Aspartates, isoleucines and a methionine lie side by side on one face of a HicB family toxin-antitoxin system antitoxin from Pseudomonadota. That site, built from strands, loops and a helix, posed a chemical problem for an antibody Fv: how to cover nonpolar surface without stranding the neighbouring charges and backbone groups away from water. Every structure and every effect on binding described here was predicted by computer, not measured.

Target sequence: MSNTMTYRGYTASLTLDPEDKVIVGRVDDVDDIIMFHAENMVEFEANFHQIVDDYIVACQALGGMPEVPARSKLALP

Starting Fv: VH: EVQLQQSGAEVVRSGASVKLSCTASGFLFTIYNVHWVKQRPEKGLEWIGWIDINGKPLYVPKFQGKATMTADTSSNTAYLQLSSLTSEDTAVYYCNAYPFSVRRITEYWGQGTLVTVSA VL: DIVMTQSQKFMSTSVGDRVSITCKASQNVDKYLAWYQQKPGQSPKLMIYSASRRYTGVPDRFTGSGSGTDFTLTISNMQSEDLADYFCQQYQSFRFTFGAGTKLELK

Residues are numbered sequentially along each chain, not by an antibody convention. Each mutant was built on and compared with the template, the best design so far. The first template was the starting Fv, which had no reliably modelled pose.

## Mutant 1: CDR-H2

Heavy-chain p.Asn54Phe was level with the template by the score and was not kept. It exchanged a small amide for an aromatic ring, but neither version docked convincingly, so there were no contacts to compare.

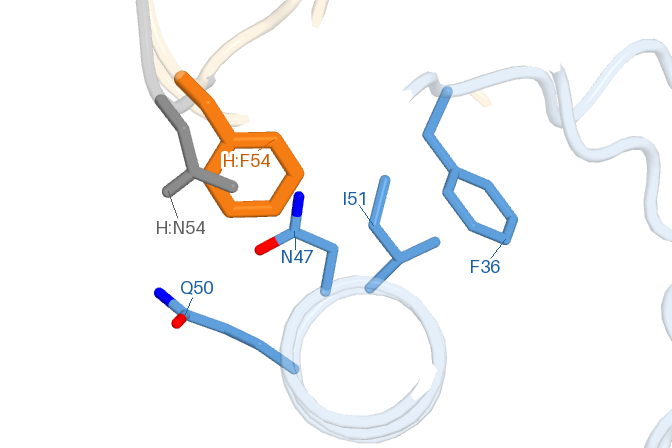
Heavy-chain p.Asn54Phe with target Phe36, Asn47, Gln50 and Ile51; in close-ups the old side chain is gray, the new one orange and the target blue. Dashes in these pictures mark polar contacts in a single prediction; the description keeps to bonds found in a majority of the models.

## Mutant 2: CDR-H2 and CDR-H3

The pair heavy-chain p.Ile53Arg/p.Ile105Pro proved inferior by the score and was dropped. Two branched hydrocarbons gave way to a positive charge and a ring that restricts the backbone. With the pose uncertain before and after, neither mutation could be singled out.

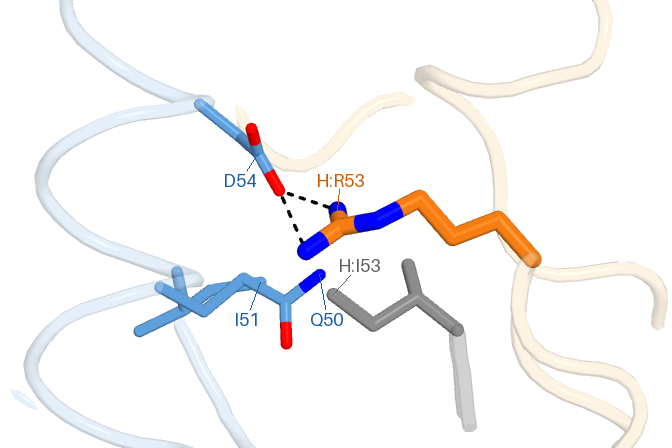
Heavy-chain p.Ile53Arg with target Gln50, Ile51 and Asp54.

## Mutant 3: CDR-H1 and CDR-H3

Heavy-chain p.Tyr32Gln/p.Arg104Gly was superior by the score and became the template. The Fv now had an interpretable pose, although neither new residue touched the target consistently. Removing two large side chains may have let the loops settle against the site, but the contacts did not show this, and the credit belonged to the pair.

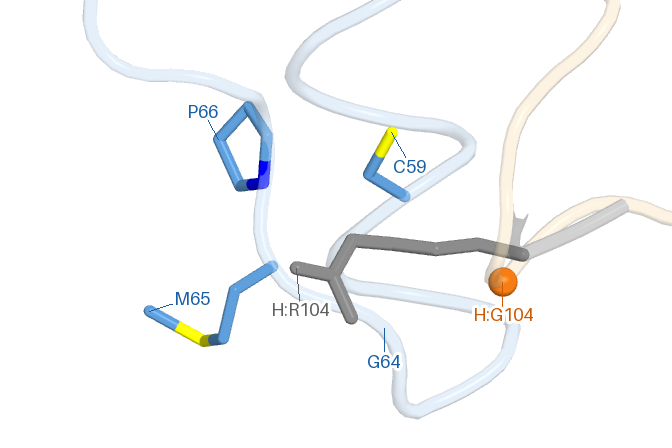
Heavy-chain p.Arg104Gly with target Cys59, Gly64, Met65 and Pro66.

## Mutant 4: CDR-H2

With heavy-chain p.Asp52Pro, the design was inferior by the score. Asp52 had rested against target His37, a strand residue, and formed a hydrogen bond with it. Proline has no polar side-chain atoms and constrains the loop; either feature could explain why the mutant no longer had a dependable pose.

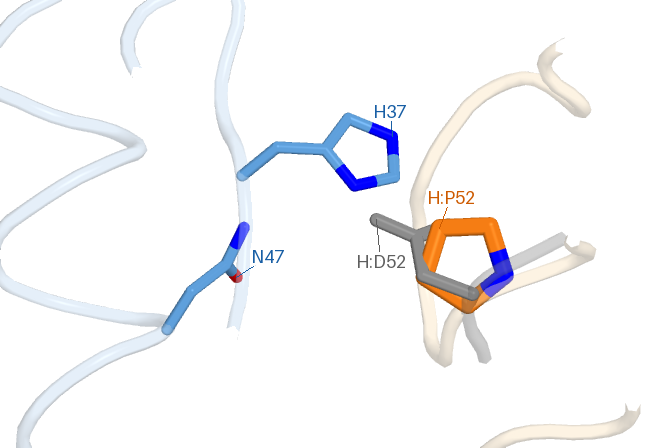
Heavy-chain p.Asp52Pro with target His37 and Asn47.

## Mutant 5: CDR-H2 and CDR-L1

Combining heavy-chain p.Leu58Val with light-chain p.Tyr32Phe gave a mutant far inferior by the score. Leu58 had lain against target Asp20, Val22 and His37, while light-chain Tyr32 had covered target Arg26 and hydrogen-bonded to Asp28. Valine has less reach than leucine, and phenylalanine lacks the tyrosine hydroxyl. Both changes looked conservative, yet the pose became uncertain, and their effects could not be separated.

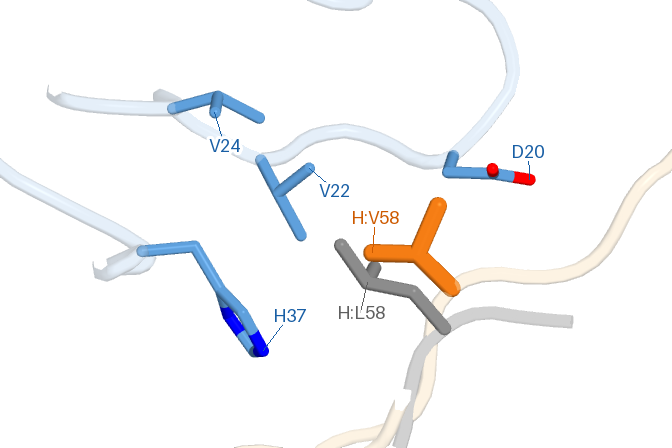
Heavy-chain p.Leu58Val with target Asp20, Val22, Val24 and His37.

## Mutant 6: CDR-H2

Heavy-chain p.Asn54Phe, tried again in the newer background, was superior by the score and was carried forward. Asn54 had hydrogen-bonded to Asn47 in the target helix, whereas Phe54 packed against both Asn47 and Gln50. Elsewhere, heavy-chain Gln64 gained a hydrogen bond to target Asp20.

An aromatic ring can lie across the flat amides and methylene groups of polar residues, and that broader contact probably outweighed one exposed hydrogen bond. The same mutation had made no clear difference in mutant 1, suggesting that it needed an already positioned loop.

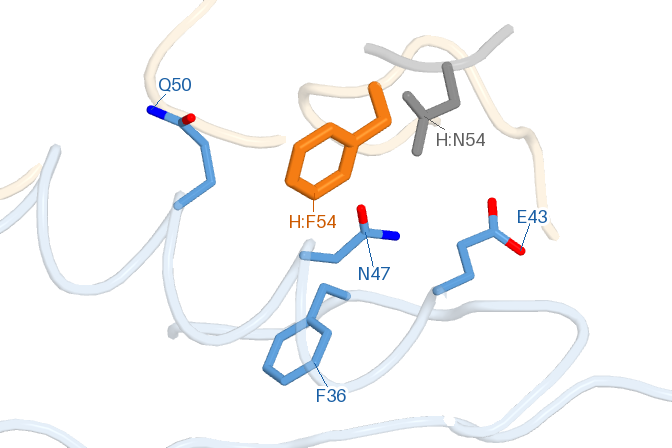
Heavy-chain p.Asn54Phe with target Phe36, Glu43, Asn47 and Gln50.

## Mutant 7: CDR-H2 and CDR-H3

By the score, heavy-chain p.Phe54Leu/p.Ile105Asn was far inferior to the template. Phe54 had covered target Asn47 and Gln50, and Ile105 had sat against Asp31 and Ile33 in a target loop. The mutant could not be placed with confidence. Losing the flat ring, putting an amide beside a nonpolar residue, or both may have been responsible.

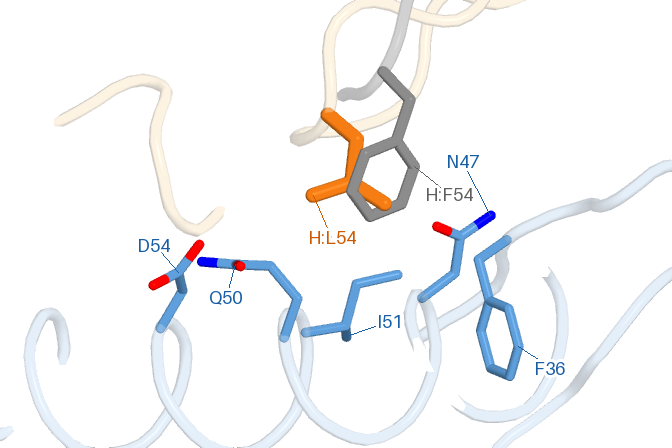
Heavy-chain p.Phe54Leu with target Phe36, Asn47, Gln50, Ile51 and Asp54.

## Mutant 8: CDR-L3

Light-chain p.Phe94Ser left the score essentially unchanged, and the template stayed. Phe94 had touched target Thr15, Asp17 and Val24; serine retained only Val24. The ring's extra contacts evidently added little, perhaps because covering a charged aspartate offset the benefit of packing.

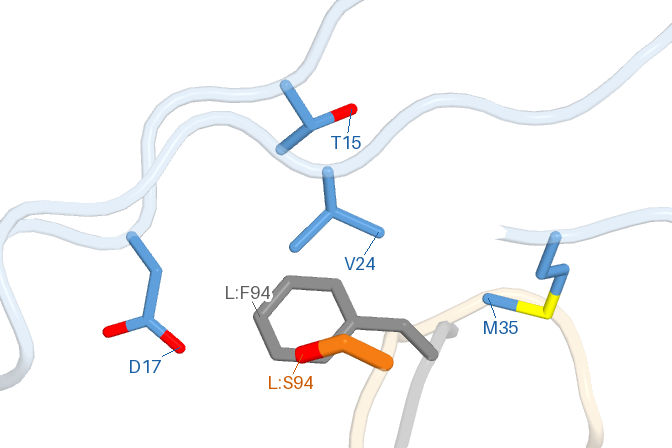
Light-chain p.Phe94Ser with target Thr15, Asp17, Val24 and Met35.

## Mutant 9: CDR-H2

Heavy-chain p.Lys56Ser came out inferior by the score. Lys56 had formed a salt bridge with target Glu43, packed against His37 and hydrogen-bonded to that histidine through its backbone. Serine, short and uncharged, kept only the backbone bond, and heavy-chain Val102 also lost contact with target Leu62. Length and charge both seemed useful in this template.

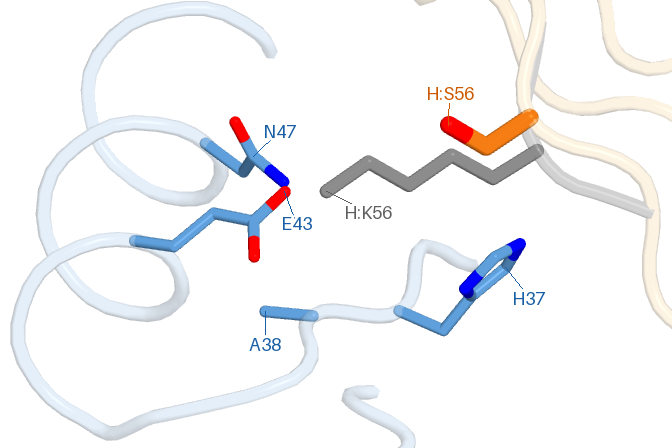
Heavy-chain p.Lys56Ser with target His37, Ala38, Glu43 and Asn47.

## Mutant 10: CDR-H1

The heavy-chain p.His35Val mutant was far inferior by the score. His35 had only grazed target Met35, yet with valine there was no trustworthy pose. So faint a contact did not explain the result. This position commonly lies near the junction of the two variable domains, so the histidine may have supported the binding loops from beneath.

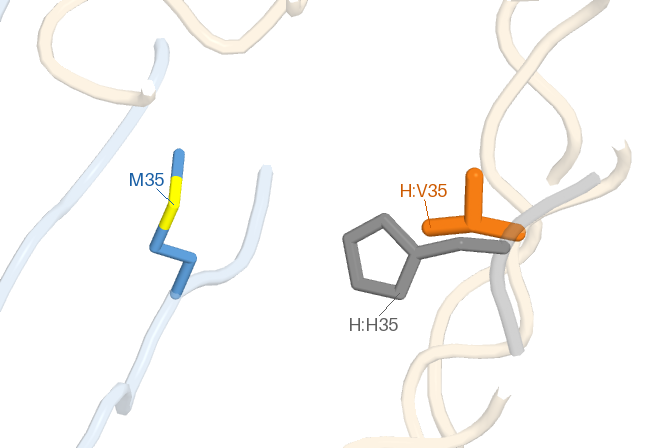
Heavy-chain p.His35Val with target Met35.

## Mutant 11: CDR-H2 and CDR-H3

Heavy-chain p.Phe54Asn/p.Ile105Phe was inferior by the score. Position 54 traded its packing on target Asn47 and Gln50 for the earlier hydrogen bond to Asn47. Phe105 met target Leu62 instead of Asp31 and Ile33, and the pose shifted.

Heavy-chain Ile53 gained contact with target Gln50, heavy-chain Leu58 with Val22, and heavy-chain Lys56 formed a salt bridge with Glu39. However, Lys56 left target His37, and heavy-chain Gln64 lost its bond to Asp20. The reversal at position 54 agreed with mutant 6, but the share due to Phe105 remained unknown.

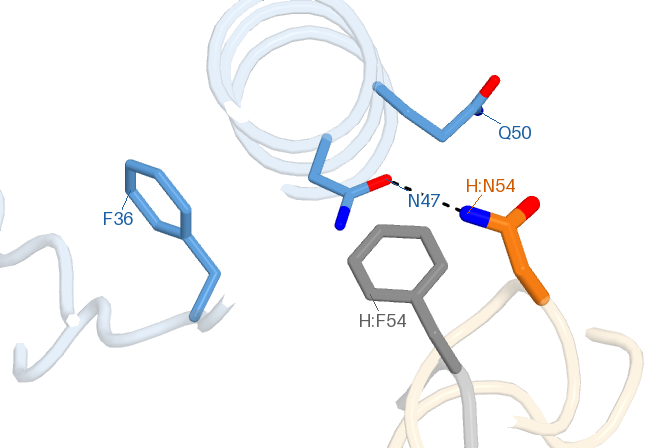
Heavy-chain p.Phe54Asn with target Phe36, Asn47 and Gln50.

## Mutant 12: CDR-L3

Light-chain p.Arg95Gly was far superior by the score and replaced the template. Arg95 had formed salt bridges with target Asp17 and Asp20, whereas glycine made no lasting contact. The gains appeared in the heavy chain: Gln32 hydrogen-bonded to the backbone of target Ile33, Trp50 hydrogen-bonded to target His37, and Leu58 packed against target Val22. Meanwhile, heavy-chain Lys56 lost its contacts with His37, and Leu58 left Asp20.

Exposed salt bridges often contribute little, because water solvates the separate charges well. Removing the long arginine, or freeing the backbone, may have allowed a better fit along the target strand.

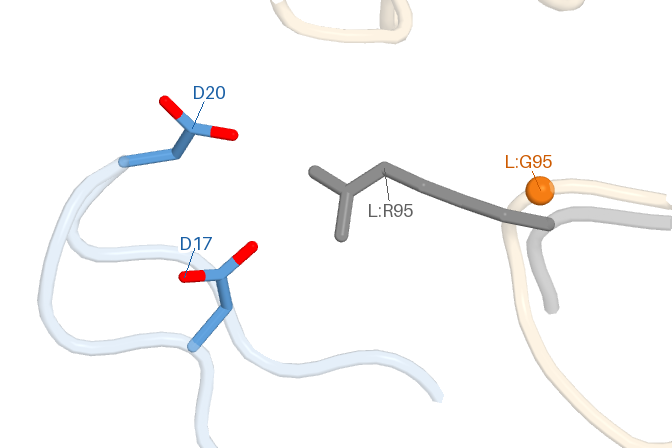
Light-chain p.Arg95Gly with target Asp17 and Asp20.

## Mutant 13: CDR-H3

Against this template, heavy-chain p.Ile105His was far inferior by the score. Histidine kept the isoleucine's contact with target Ile33 and added a hydrogen bond to the backbone of Asp31, but heavy-chain Gln32 lost its bond to the Ile33 backbone. A flat, polar ring probably fitted less well than a branched aliphatic group. This was the first test of position 105 alone, and it agreed with the paired mutants carrying proline, asparagine or phenylalanine there.

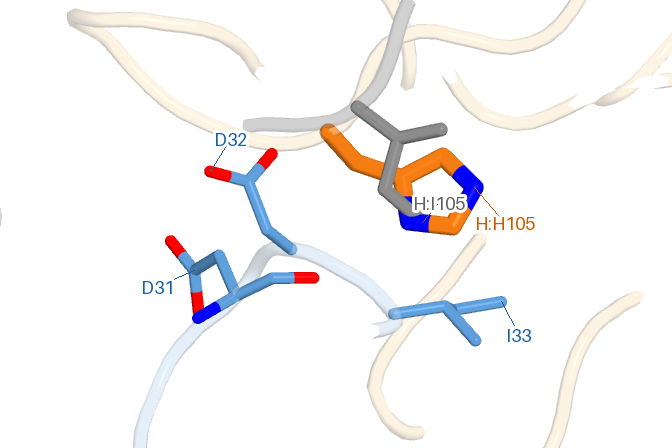
Heavy-chain p.Ile105His with target Asp31, Asp32 and Ile33.

## Mutant 14: CDR-H2

Heavy-chain p.Ile53Arg, now on its own, was roughly equal to the template by the score and was not adopted. Ile53 had lightly brushed Ile51 and Asp54 in the target helix; arginine packed against Asp54 and formed a salt bridge with it. The cost of desolvating the charges may have cancelled the gain. This hinted that proline had been the problem in mutant 2, although the backgrounds differed.

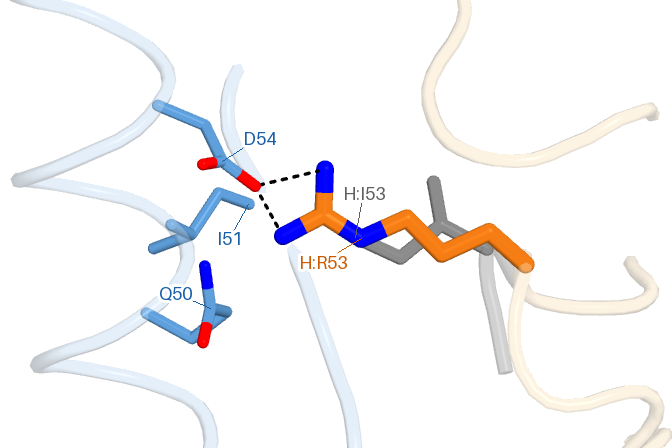
Heavy-chain p.Ile53Arg with target Gln50, Ile51 and Asp54.

## Mutant 15: CDR-H2

For heavy-chain p.Asp52Thr, the result was far inferior by the score. In this template Asp52 simply packed against target His37, and with threonine the pose became unreliable. Since proline had also fared poorly, aspartate seemed to offer something specific, perhaps a carboxylate that suited the histidine or held the CDR-H2 turn in shape.

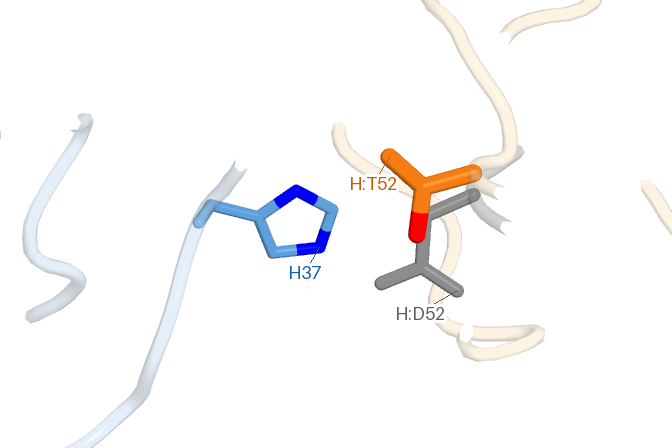
Heavy-chain p.Asp52Thr with target His37.

## Mutant 16: CDR-L3

Light-chain p.Gly95Pro was inferior by the score, so glycine stayed. Neither residue made persistent contact with the target, but neighbouring light-chain Phe96 lost its packing on target Ile33. Glycine had now outperformed both arginine and proline, suggesting that the loop needed a flexible backbone or minimal bulk here.

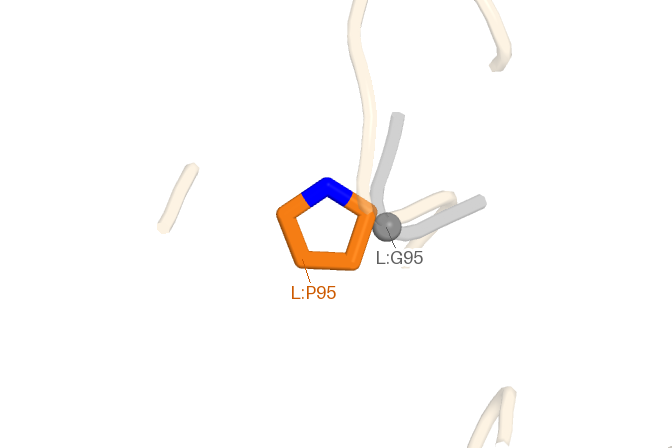
Light-chain p.Gly95Pro, with no target residue near enough to be drawn.

## What the predictions favored

The best design was mutant 12, carrying heavy-chain p.Tyr32Gln/p.Asn54Phe/p.Arg104Gly and light-chain p.Arg95Gly. It was far superior to the starting Fv by the score, and its interface was predicted with confidence.

Final Fv: VH: EVQLQQSGAEVVRSGASVKLSCTASGFLFTIQNVHWVKQRPEKGLEWIGWIDIFGKPLYVPKFQGKATMTADTSSNTAYLQLSSLTSEDTAVYYCNAYPFSVRGITEYWGQGTLVTVSA VL: DIVMTQSQKFMSTSVGDRVSITCKASQNVDKYLAWYQQKPGQSPKLMIYSASRRYTGVPDRFTGSGSGTDFTLTISNMQSEDLADYFCQQYQSFGFTFGAGTKLELK

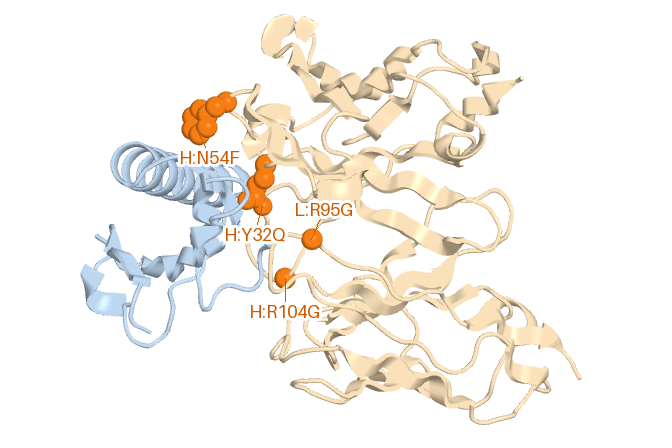
The whole final complex, with the target pale blue, the binder pale orange and side chains that differ from the start as orange spheres.

The predictions favored nonpolar cover for target Ile33 to Phe36. Heavy-chain Tyr98 and Ile105 and light-chain Tyr91 and Phe96 surrounded Ile33, while heavy-chain Trp50 lay on Met35 and Phe36. Heavy-chain Phe100 bridged target Ile34 and the helix, and heavy-chain Phe54 covered Asn47 and Gln50. Small amides, heavy-chain Gln32 and Asn33, bonded to the backbone of target Ile33 and Met35. At the edge, light-chain Tyr32 packed on target Arg26, and light-chain Arg53 paired with Asp31. Many of these positions were never varied alone, so their roles rested on modelled contacts.

The single mutations favored, in the heavy chain, an aromatic ring at 54, isoleucine at 105, aspartate at 52 beside target His37, histidine at 35 and, in an earlier template, lysine at 56. Light-chain 95 did best as glycine, while heavy-chain 53 and light-chain 94 tolerated the changes tried. The predictions argued against the prolines tested, against a polar ring at heavy-chain 105, and against keeping or adding a salt bridge merely because the target offered an aspartate.